Substitutions in an antibody Fv against Stage III sporulation protein D

The target is Stage III sporulation protein D from Eubacteriales, and the sequence used here may be a single domain of it.

Target sequence: MKESIKERVYQIAAYITESGATVRAAARVFDVSKSTVHSDMTVRLPLLDKGSARVVKAILNKNREERHIRGGESTKKKYGKMR

Starting antibody Fv: VH: EVQLQQSGPELVKPGASVKMSCKASGYTFTIDYAHWVKQKPGQGLEWIGYIDLKTGYTKYNEKFKGKATLTSDKSSSTAYMELSSLTSEDSAVYYCARGSAMAYWGQGTLVTVSA VL: DIVMTQSPATLSVTPGDRVSLSCRASQSVSSNLHWYRQKSHESPRLLIKYASESASGIPSRFSGSGSGSDFTLSINSVEPEDVGVYYCQNGRGYPLTFGSGTKLEIK

Co-folded model of the target and the binder:
């Protein structure tokens, strides 16, 4: 793994773990694609530090659950009478 | 509350070495990098390097390779910096800083190199 | 190395003034740019992280803007306690580098 990629992976991981940031927010801050952030956190970080990878995974899962809850509530309110 | 406690001031002679410490309490970092920063009296800030306390991985500013040696003790959340072959140019306050964006700073360790 | 250029070197103001401090990077740092204030005889204090995010406990009069290579720290109503030296810091490329600072003074 290139040194510059390793450094980026750790910088993104520190940002996410200290702020609870989303993949989208990290992509913006570090000027990379959302898919790059995802790969950095789910593929590359485990190769470097499995403990940190588990913490990041938990944060990203929590962010996804909160988005689904809000999205589901919004969709239900919009289309609740269709059932 | 996060607190970074640095070791006390050092008065040393040219040619000697000094080793200082930086201990974190009140927080467990997932990514635990200790950065070291030099500030000469009345001057700006100069990054020396960092150490990952978990793995021992170090990265140095090329300017300080051979001058500074970074080590750590992960069990006590303590980072160390040793400065070797001291000269008057090494007289400065040395800060440790931790967290992303260097969010947490120690109080500084004053090093005075005097004949 | 990424050179961080701050201007002005010194800024003398009256309390209540709105001020802007400039930071320019010699190459893009994206939004990985941080601002610190150092009061006399104190450690630096993080004010703004990642160009525009307020650090914990920082008064709302401080804000940051910019991305890439041009950044601004704004203080919308300067208070006497804001006296000190302000540094911007490249967080993207190694070695990490600080600007030379802007000294904020009260007239």
């Amino acid at each position: 793994m290139k040194e510059s990629i390793k450094e980026r992976v750790y910088q993104i991981a520190a940002y996410i773990t200290e702020s609870g940031a989303t993949v989208r927010a990290a992509a913006r801050v570090f000027d990379v694609s959302k898919s790059t952030v995802h790969s950095d956190m789910t593929v590359r970080l485990p190769l470097l530090d499995k403990g940190s990878a588990r913490v990041v995974k938990a944060i990203l899962n929590k962010n996804r659950e909160e988005r689904h809850i809000r999205g589901g509530e919004s969709t239900k309110k919009k289309y609740g009478k269709m059932r | 509350e996060v607190q970074l406690q640095q070791s006390g001031p050092e008065l040393v002679k040219p040619g000697a070495s000094v080793k200082m410490s930086c201990k974190a309490s009140g927080y467990t970092f997932t990514i635990d990098y200790a950065h070291w920063v030099k500030q000469k009296p009345g001057q700006g800030l100069e990054w020396i390097g960092y150490i990952d306390l978990k793995t021992g991985y170090t990265k140095y500013n090329e300017k300080f390779k051979g001058k500074a040696t970074l080590t750590s003790d992960k069990s006590s959340s303590t980072a160390y910096m040793e400065l070797s072959s001291l000269t008057s140019e090494d007289s400065a306050v040395y800060y440790c800083a931790r967290g992303s964006a260097m969010a947490y700073w120690g109080q500084g360790t004053l090093v005075t190199v005097s004949a | 190395d990424i050179v961080m250029t701050q201007s002005p070197a010194t800024l003398s103001v009256t309390p209540g003034d709105r001020v802007s401090l400039s930071c320019r990077a010699s190459q893009s740092v994206s939004s990985n740019l941080h601002w610190y204030r150092q009061k006399s005889h104190e450690s630096p204090r993080l004010l703004i992280k990642y160009a525009s995010e307020s650090a914990s406990g920082i008064p709302s009069r401080f804000s940051g803007s910019g991305s890439g290579s041009d950044f601004t720290l704004s203080i919308n109503s300067v208070e006497p306690e804001d006296v000190g030296v302000y540094y911007c810091q490249n967080g993207r490329g190694y070695p990490l580098t600080f600007g030379s600072g802007t000294k904020l003074e009260i007239k």

The site is mostly helical. It offers a nonpolar surface that includes Tyr10, Ala13, Ala14, Tyr15, Val29, Phe30 and Val55, along with polar Gln11, Thr17 and Ser52. Its charges are mainly negative (Glu3, Glu7, Glu18 and the loop residues Asp31 and Asp49), with Arg28 supplying a positive one.

Binder residues are marked VH or VL and numbered sequentially along each chain, not by an antibody scheme. Each mutant is compared with its parent, the best design up to that point. All structures here are computed, and every statement about binding rests on their modelled interfaces rather than on measurement.

1. Is the mutant carrying VL S30I and VL Y94L a weaker or stronger partner for the target? Prediction: Much weaker, it appears. In the parent, VL Ser30 in CDR-L1 only grazes target Val29, Phe30 and Asp31, while VL Tyr94 in CDR-L3 lies against target Glu7 and hydrogen-bonds to Gln11. Leucine's side chain cannot make that bond, and isoleucine adds bulk. The mutant cannot be placed reliably on the target, and the effects of the two substitutions cannot be separated.

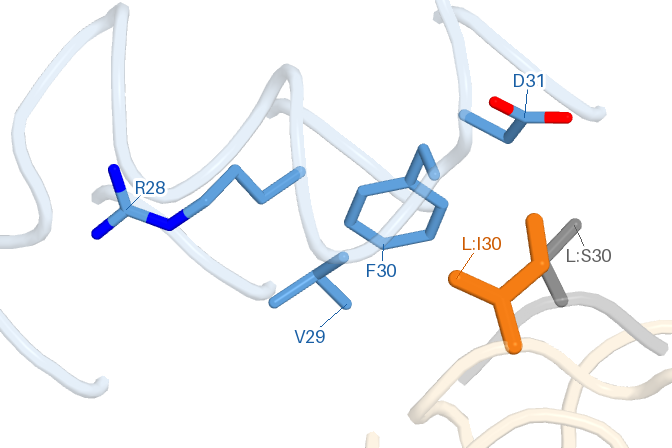
VL S30I beside target Arg28, Val29, Phe30 and Asp31, with the old side chain gray, the new one orange and target residues blue. The close-ups each come from a single predicted structure, whose polar contacts are dashed; only those that persist from model to model count as bonds in the text.

2. Suppose VH Y57W and VL S30Y were introduced. What would happen to binding? Prediction: It would probably weaken sharply. VH Tyr57 in CDR-H2 hydrogen-bonds to target Glu3 and rests against Lys6. Tryptophan removes its hydroxyl, while tyrosine puts a large ring in place of the small VL Ser30. Either could be harmful, but no dependable model of the complex emerges to show how.

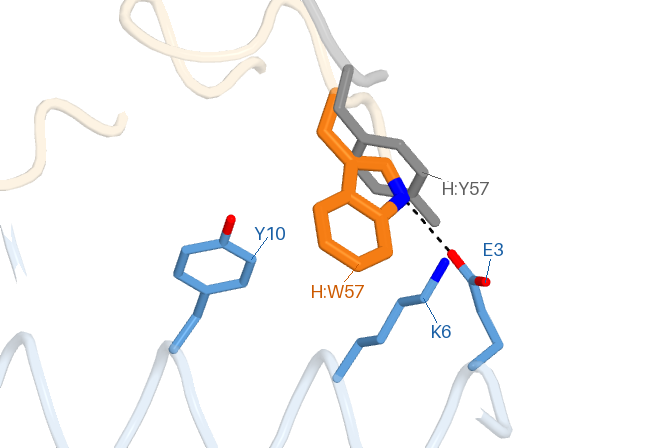
VH Y57W with target Glu3, Lys6 and Tyr10.

3. Assume VL Y94W were introduced. Is binding expected to drop? Prediction: Yes, it is expected to drop. Tyrosine leans on target Glu7 and hydrogen-bonds to Gln11, and tryptophan swaps those roles. VH Tyr33 gains a hydrogen bond to the backbone of target Tyr10 and VH Tyr57 engages target Glu7, but VL Ser31 loses its backbone bond to target Val29. The larger ring may nudge the interface at a cost the new contacts do not repay.

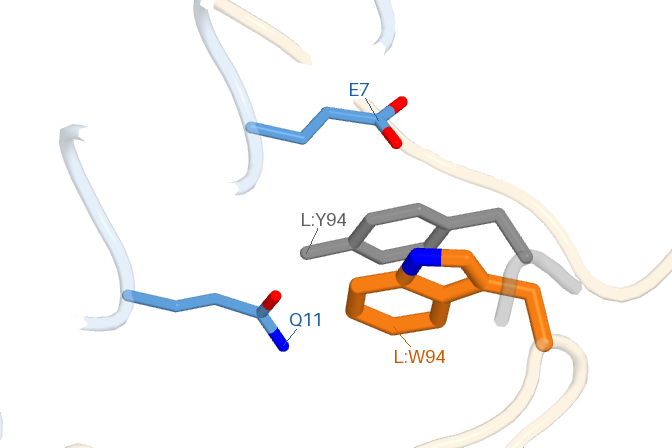
VL Y94W with target Glu7 and Gln11.

4. Does VH S100D make a weaker or stronger partner? Prediction: Far weaker, it appears. VH Ser100 in CDR-H3 sits against target Ala14 and hydrogen-bonds to Glu18 using both its backbone and its side chain. The mutant has no well-defined binding position. Aspartate would bring a negative charge up to that glutamate, so repulsion is a likely cause.

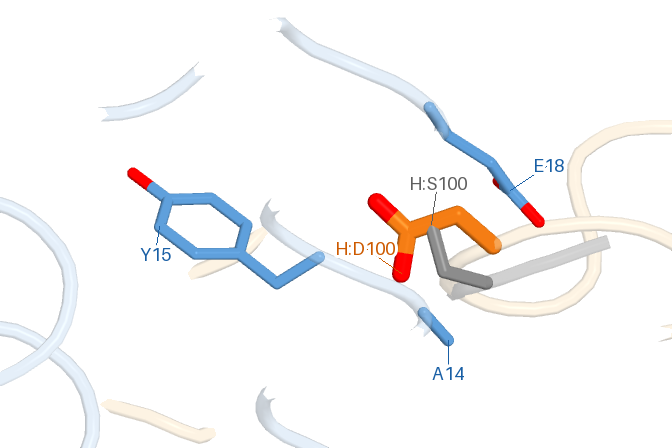
VH S100D laid onto the parent's pose, with target Ala14, Tyr15 and Glu18.

5. Suppose the binder carried VH I31L and VL R92G. How would binding respond? Prediction: It would probably fall steeply. VH Ile31 in CDR-H1 fits against target Tyr10, Ala13 and Ala14, whereas VL Arg92 in CDR-L3 merely brushes target Gln11 and Phe30. Leucine's different branching might spoil the fit, or glycine might loosen its loop. With paired substitutions and no trustworthy pose, the cause stays open.

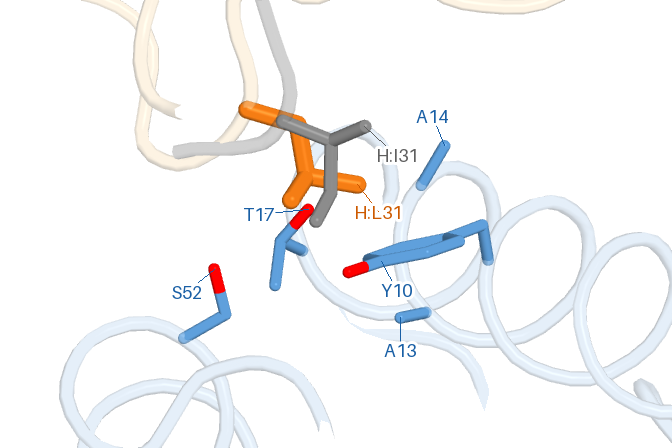
VH I31L laid onto the parent's pose, with target Tyr10, Ala13, Ala14, Thr17 and Ser52.

6. Assume VL S30M were introduced. Is binding predicted to drop? Prediction: Yes, by a wide margin. Although VL Ser30 makes only glancing contact with target Val29, Phe30 and Asp31, this substitution alone leaves the complex without a reliable arrangement. Light contact need not mean spare room, and methionine may be too long for this spot.

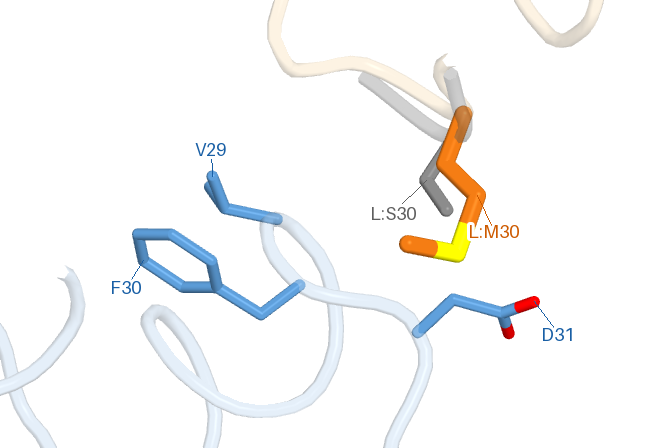
VL S30M with target Val29, Phe30 and Asp31.

7. Is the VL Y50L mutant a weaker or stronger partner? Prediction: Much weaker, it seems. VL Tyr50 in CDR-L2 lies against target Tyr15 and Val29, and with leucine there the binder finds no convincing placement. Leucine is hydrophobic too, so the broad, flat shape of the ring may be what suits this surface.

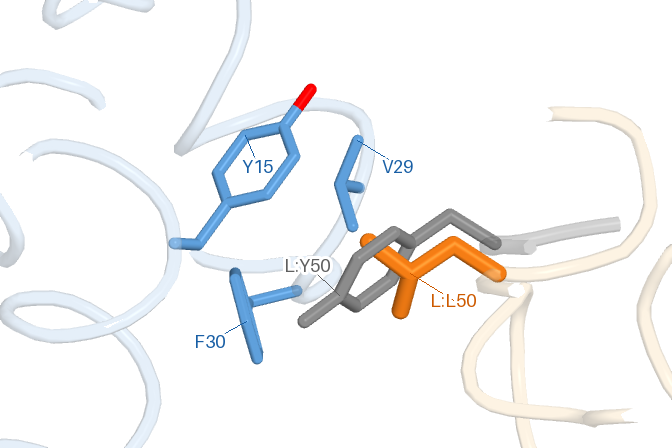
VL Y50L with target Tyr15, Val29 and Phe30.

8. Suppose VL S30A were introduced. What would happen to binding? Prediction: It would likely improve, and this mutant becomes the parent. Like serine, alanine skims target Val29, Phe30 and Asp31, and it also comes near Arg28. So small a change in contacts does not explain the gain, though shedding a hydroxyl beside nonpolar residues may help.

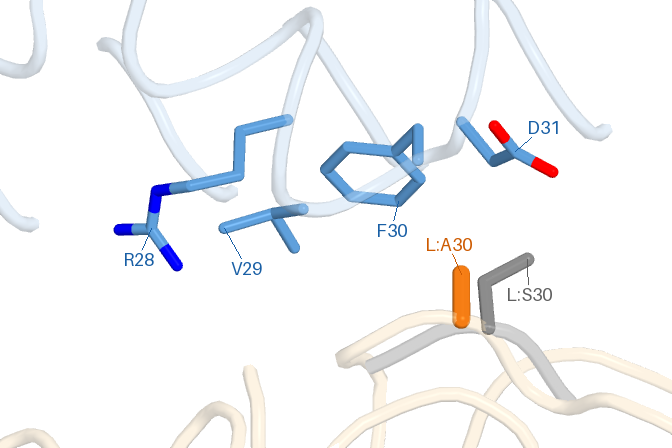
VL S30A with target Arg28, Val29, Phe30 and Asp31.

9. Assume VH I31S and VL A30S were introduced together. Is binding expected to drop? Prediction: Yes, and greatly. The binder shifts. VH residue 31 leaves target Tyr10, Ala13 and Ala14 for a faint contact with Ser4, and VH Thr30 loses target Thr17, Ser52 and Val55. VL Ser30 now meets target Asp49 and hydrogen-bonds to the backbone of Leu48. Because the starting design holds the original pose with VL Ser30, the shift probably stems from losing the hydrophobic isoleucine.

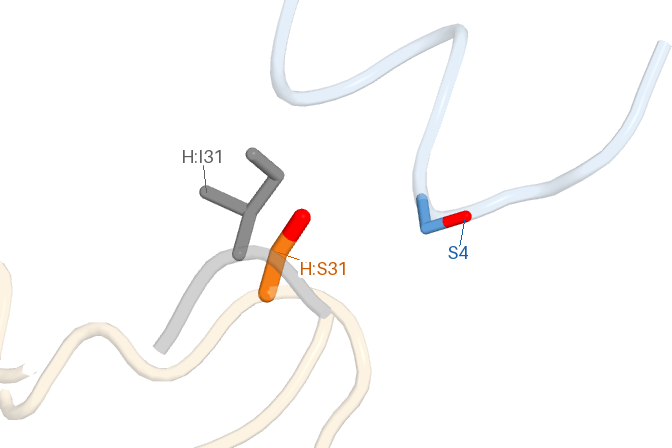
VH I31S with target Ser4, the parent laid onto the new pose.

10. Is the VL S31D mutant a weaker or stronger partner? Prediction: Far weaker, it appears. VL Ser31 in CDR-L1 rests on target Val29, and their backbones share a hydrogen bond. The mutant yields no credible pose, so contacts cannot supply the reason. A carboxylate may be poorly suited to this nonpolar spot within a largely acidic site.

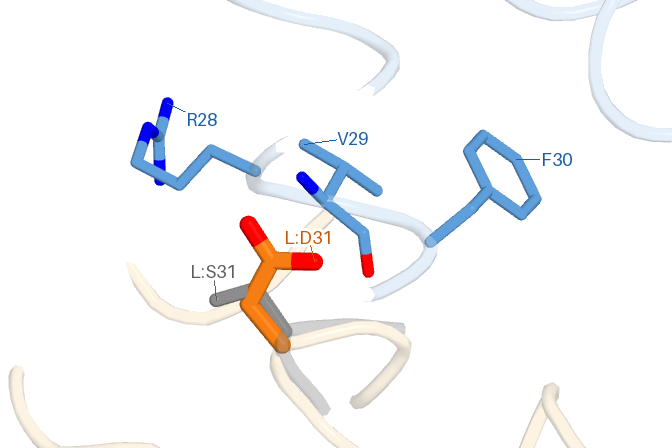
VL S31D laid onto the parent's pose, with target Arg28, Val29 and Phe30.

11. Suppose VL A30L and VL S31Q were introduced. What would become of binding? Prediction: It would probably weaken greatly. VL Leu30 makes fuller contact with target Phe30 and Asp31 than alanine does. However, VL Gln31 lacks serine's backbone bond and close contact with target Val29, and scarcely reaches it or Arg28. Bulk at VL position 30 may push the neighboring backbone away, although glutamine could also be responsible.

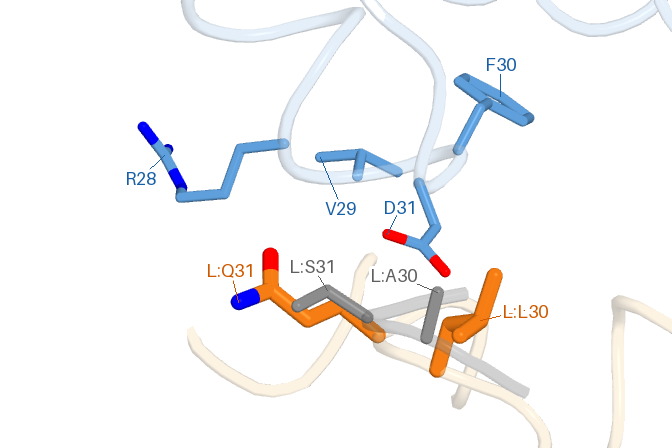
VL A30L and VL S31Q with target Arg28, Val29, Phe30 and Asp31.

12. Assume VL A30P were introduced. Is binding predicted to drop? Prediction: Yes, steeply. The binder adopts a different pose, with the proline against target Asp49 instead of the stretch from Arg28 to Asp31. Proline restricts the backbone and has no amide hydrogen, so it may distort CDR-L1 despite its modest size.

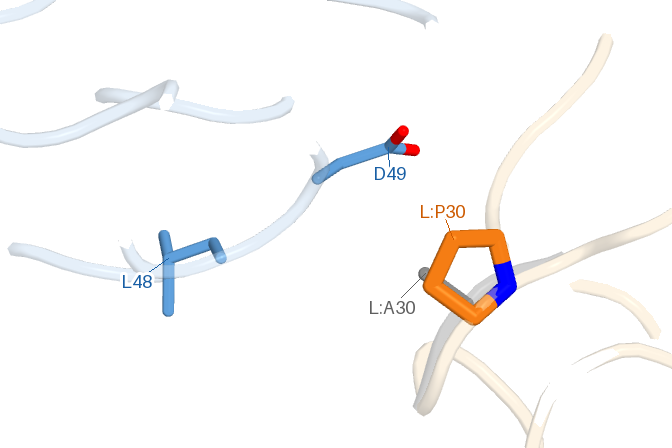
VL A30P with target Leu48 and Asp49, the parent laid onto the new pose.

13. Does VL Y94R make a weaker or stronger partner? Prediction: Apparently neither, and the parent is kept. Arginine trades tyrosine's contacts with target Glu7 and Gln11 for a salt bridge to Glu7. VH Tyr33 picks up target Ala14 and the Gln11 backbone, and VH Tyr50 bonds to target Glu7. Meanwhile, VH Tyr57 loses its bond to target Glu3, VH Lys59 its packing against target Glu7, and VL Ser31 its backbone bond to target Val29. Gains and losses seem to cancel.

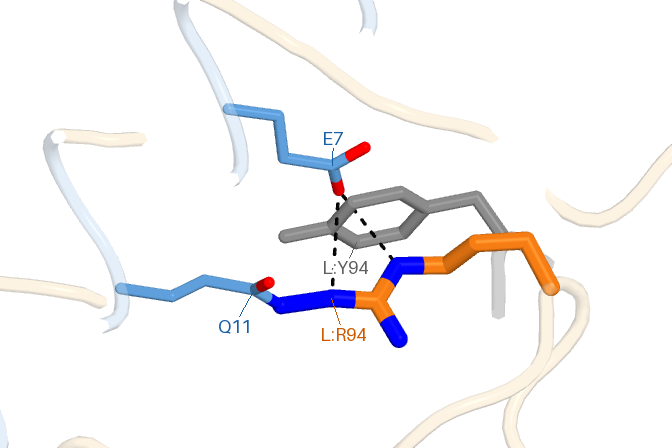
VL Y94R with target Glu7 and Gln11.

14. Suppose VH T30S were introduced. What would happen to binding? Prediction: It would probably weaken. VH Thr30 in CDR-H1 nestles among target Thr17, Ser52 and Val55, whereas serine keeps only a light touch on Thr17. Elsewhere, VL Ala30 settles against target Phe30 and the VL Arg92 backbone bonds to target Gln11. These gains apparently fail to make up for threonine's missing methyl group.

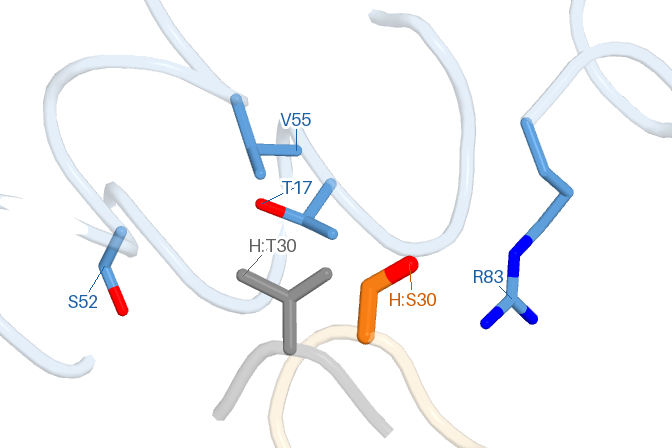
VH T30S with target Thr17, Ser52, Val55 and Arg83.

15. Assume VH A101S were introduced. Is binding predicted to drop? Prediction: No, it is predicted to rise, and the substitution joins VL S30A in the parent. Neither residue at this CDR-H3 position makes lasting contact with the target. In the other chain, VL Ala30 closes onto target Phe30, and target Gln11 gains a hydrogen bond with the VL Arg92 backbone while losing the one with VL Tyr94. The benefit is presumably indirect, and since the same gains accompany VH T30S, they do not guarantee improvement.

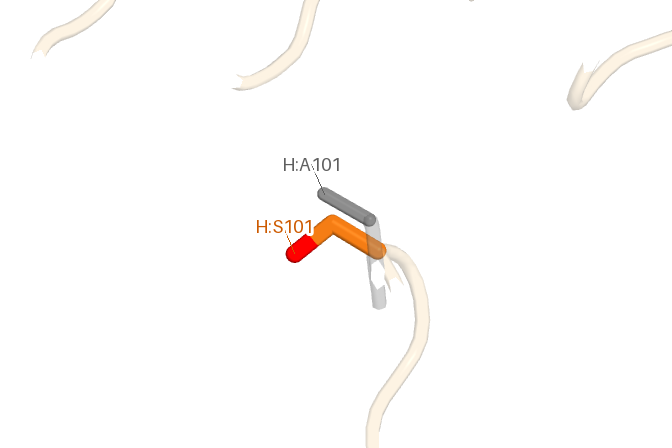
VH A101S, with no target residue close enough to be drawn.

16. Is the mutant carrying VL S31R and VL N32I a weaker or stronger partner? Prediction: Stronger, it appears, and both substitutions are carried forward. VL Arg31 preserves the backbone bond to target Val29 and lies along both Val29 and Arg28, despite the latter's like charge. VL Asn32 only brushes target Gln11, Val29 and Phe30, whereas isoleucine sits against Phe30. Better nonpolar coverage may outweigh the repulsion, but neither substitution can be credited alone.

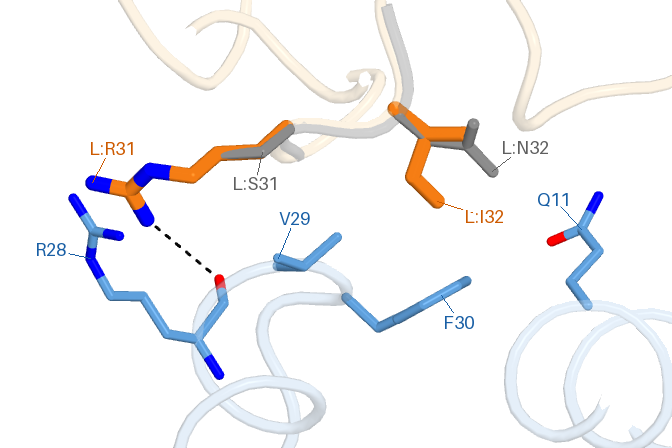
VL S31R and VL N32I with target Gln11, Arg28, Val29 and Phe30.

17. Suppose VL Y94K were introduced. How would binding respond? Prediction: It would probably weaken, so the parent stays. VL Tyr94 rests on target Glu7, but lysine hardly reaches Glu7 or Gln11 and forms no salt bridge. VH Lys59 loses its packing against target Glu7 and the salt bridge it makes to Glu3 in this parent, and VL Arg92 loses its backbone bond to target Gln11. Positive charge alone seems unable to replace the ring.

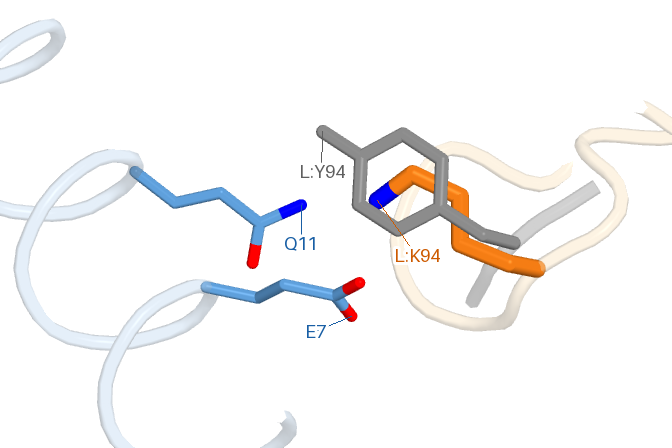
VL Y94K with target Glu7 and Gln11.

The best design overall is mutant 16, which combines VH A101S with VL S30A, S31R and N32I. Its interface is modelled with confidence, and it is predicted to bind far better than the starting Fv.

Final sequence: VH: EVQLQQSGPELVKPGASVKMSCKASGYTFTIDYAHWVKQKPGQGLEWIGYIDLKTGYTKYNEKFKGKATLTSDKSSSTAYMELSSLTSEDSAVYYCARGSSMAYWGQGTLVTVSA VL: DIVMTQSPATLSVTPGDRVSLSCRASQSVARILHWYRQKSHESPRLLIKYASESASGIPSRFSGSGSGSDFTLSINSVEPEDVGVYYCQNGRGYPLTFGSGTKLEIK

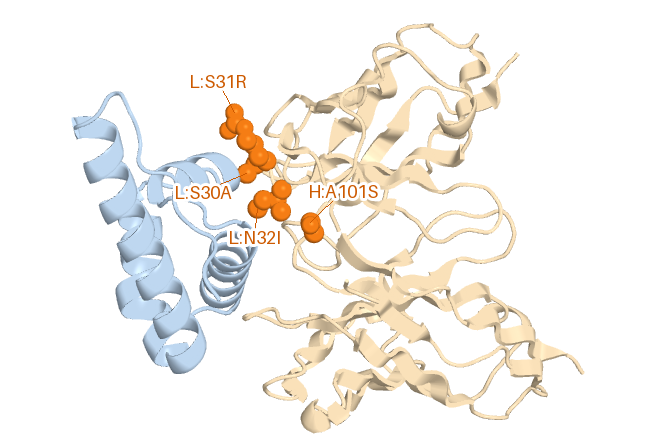
The final complex, with the target pale blue, the binder pale orange and the side chains that differ from the start as orange spheres.

In VH, the predictions favor the branched side chains of Thr30, against target Thr17, Ser52 and Val55, and of Ile31, against target Tyr10, Ala13 and Ala14. They also favor a small, neutral hydrogen-bond donor at VH position 100, facing target Glu18, with serine next to it at VH position 101. The final model adds polar links from VH Lys54 to target Ser52, VH Tyr57 to target Glu3, and VH Lys59 to target Glu3 and Glu7, though none is tested alone.

In VL, they favor covering the patch around target Val29 and Phe30 with a small Ala30, the Arg31 and Ile32 pair, and an aromatic Tyr50, while keeping the backbone bond to target Val29. VL Tyr50 and Glu53 share target Tyr15, and the backbones of VL Gly91 and Arg92 hold target Gln11. At VL position 94, facing target Glu7, tyrosine is preferred to tryptophan or lysine, and arginine does about as well as tyrosine in the parent where it is tried.

The predictions argue against bulk or proline at VL position 30, aspartate at VL position 31 or VH position 100, leucine at VL position 50, and trimming VH Thr30 or Ile31 to serine.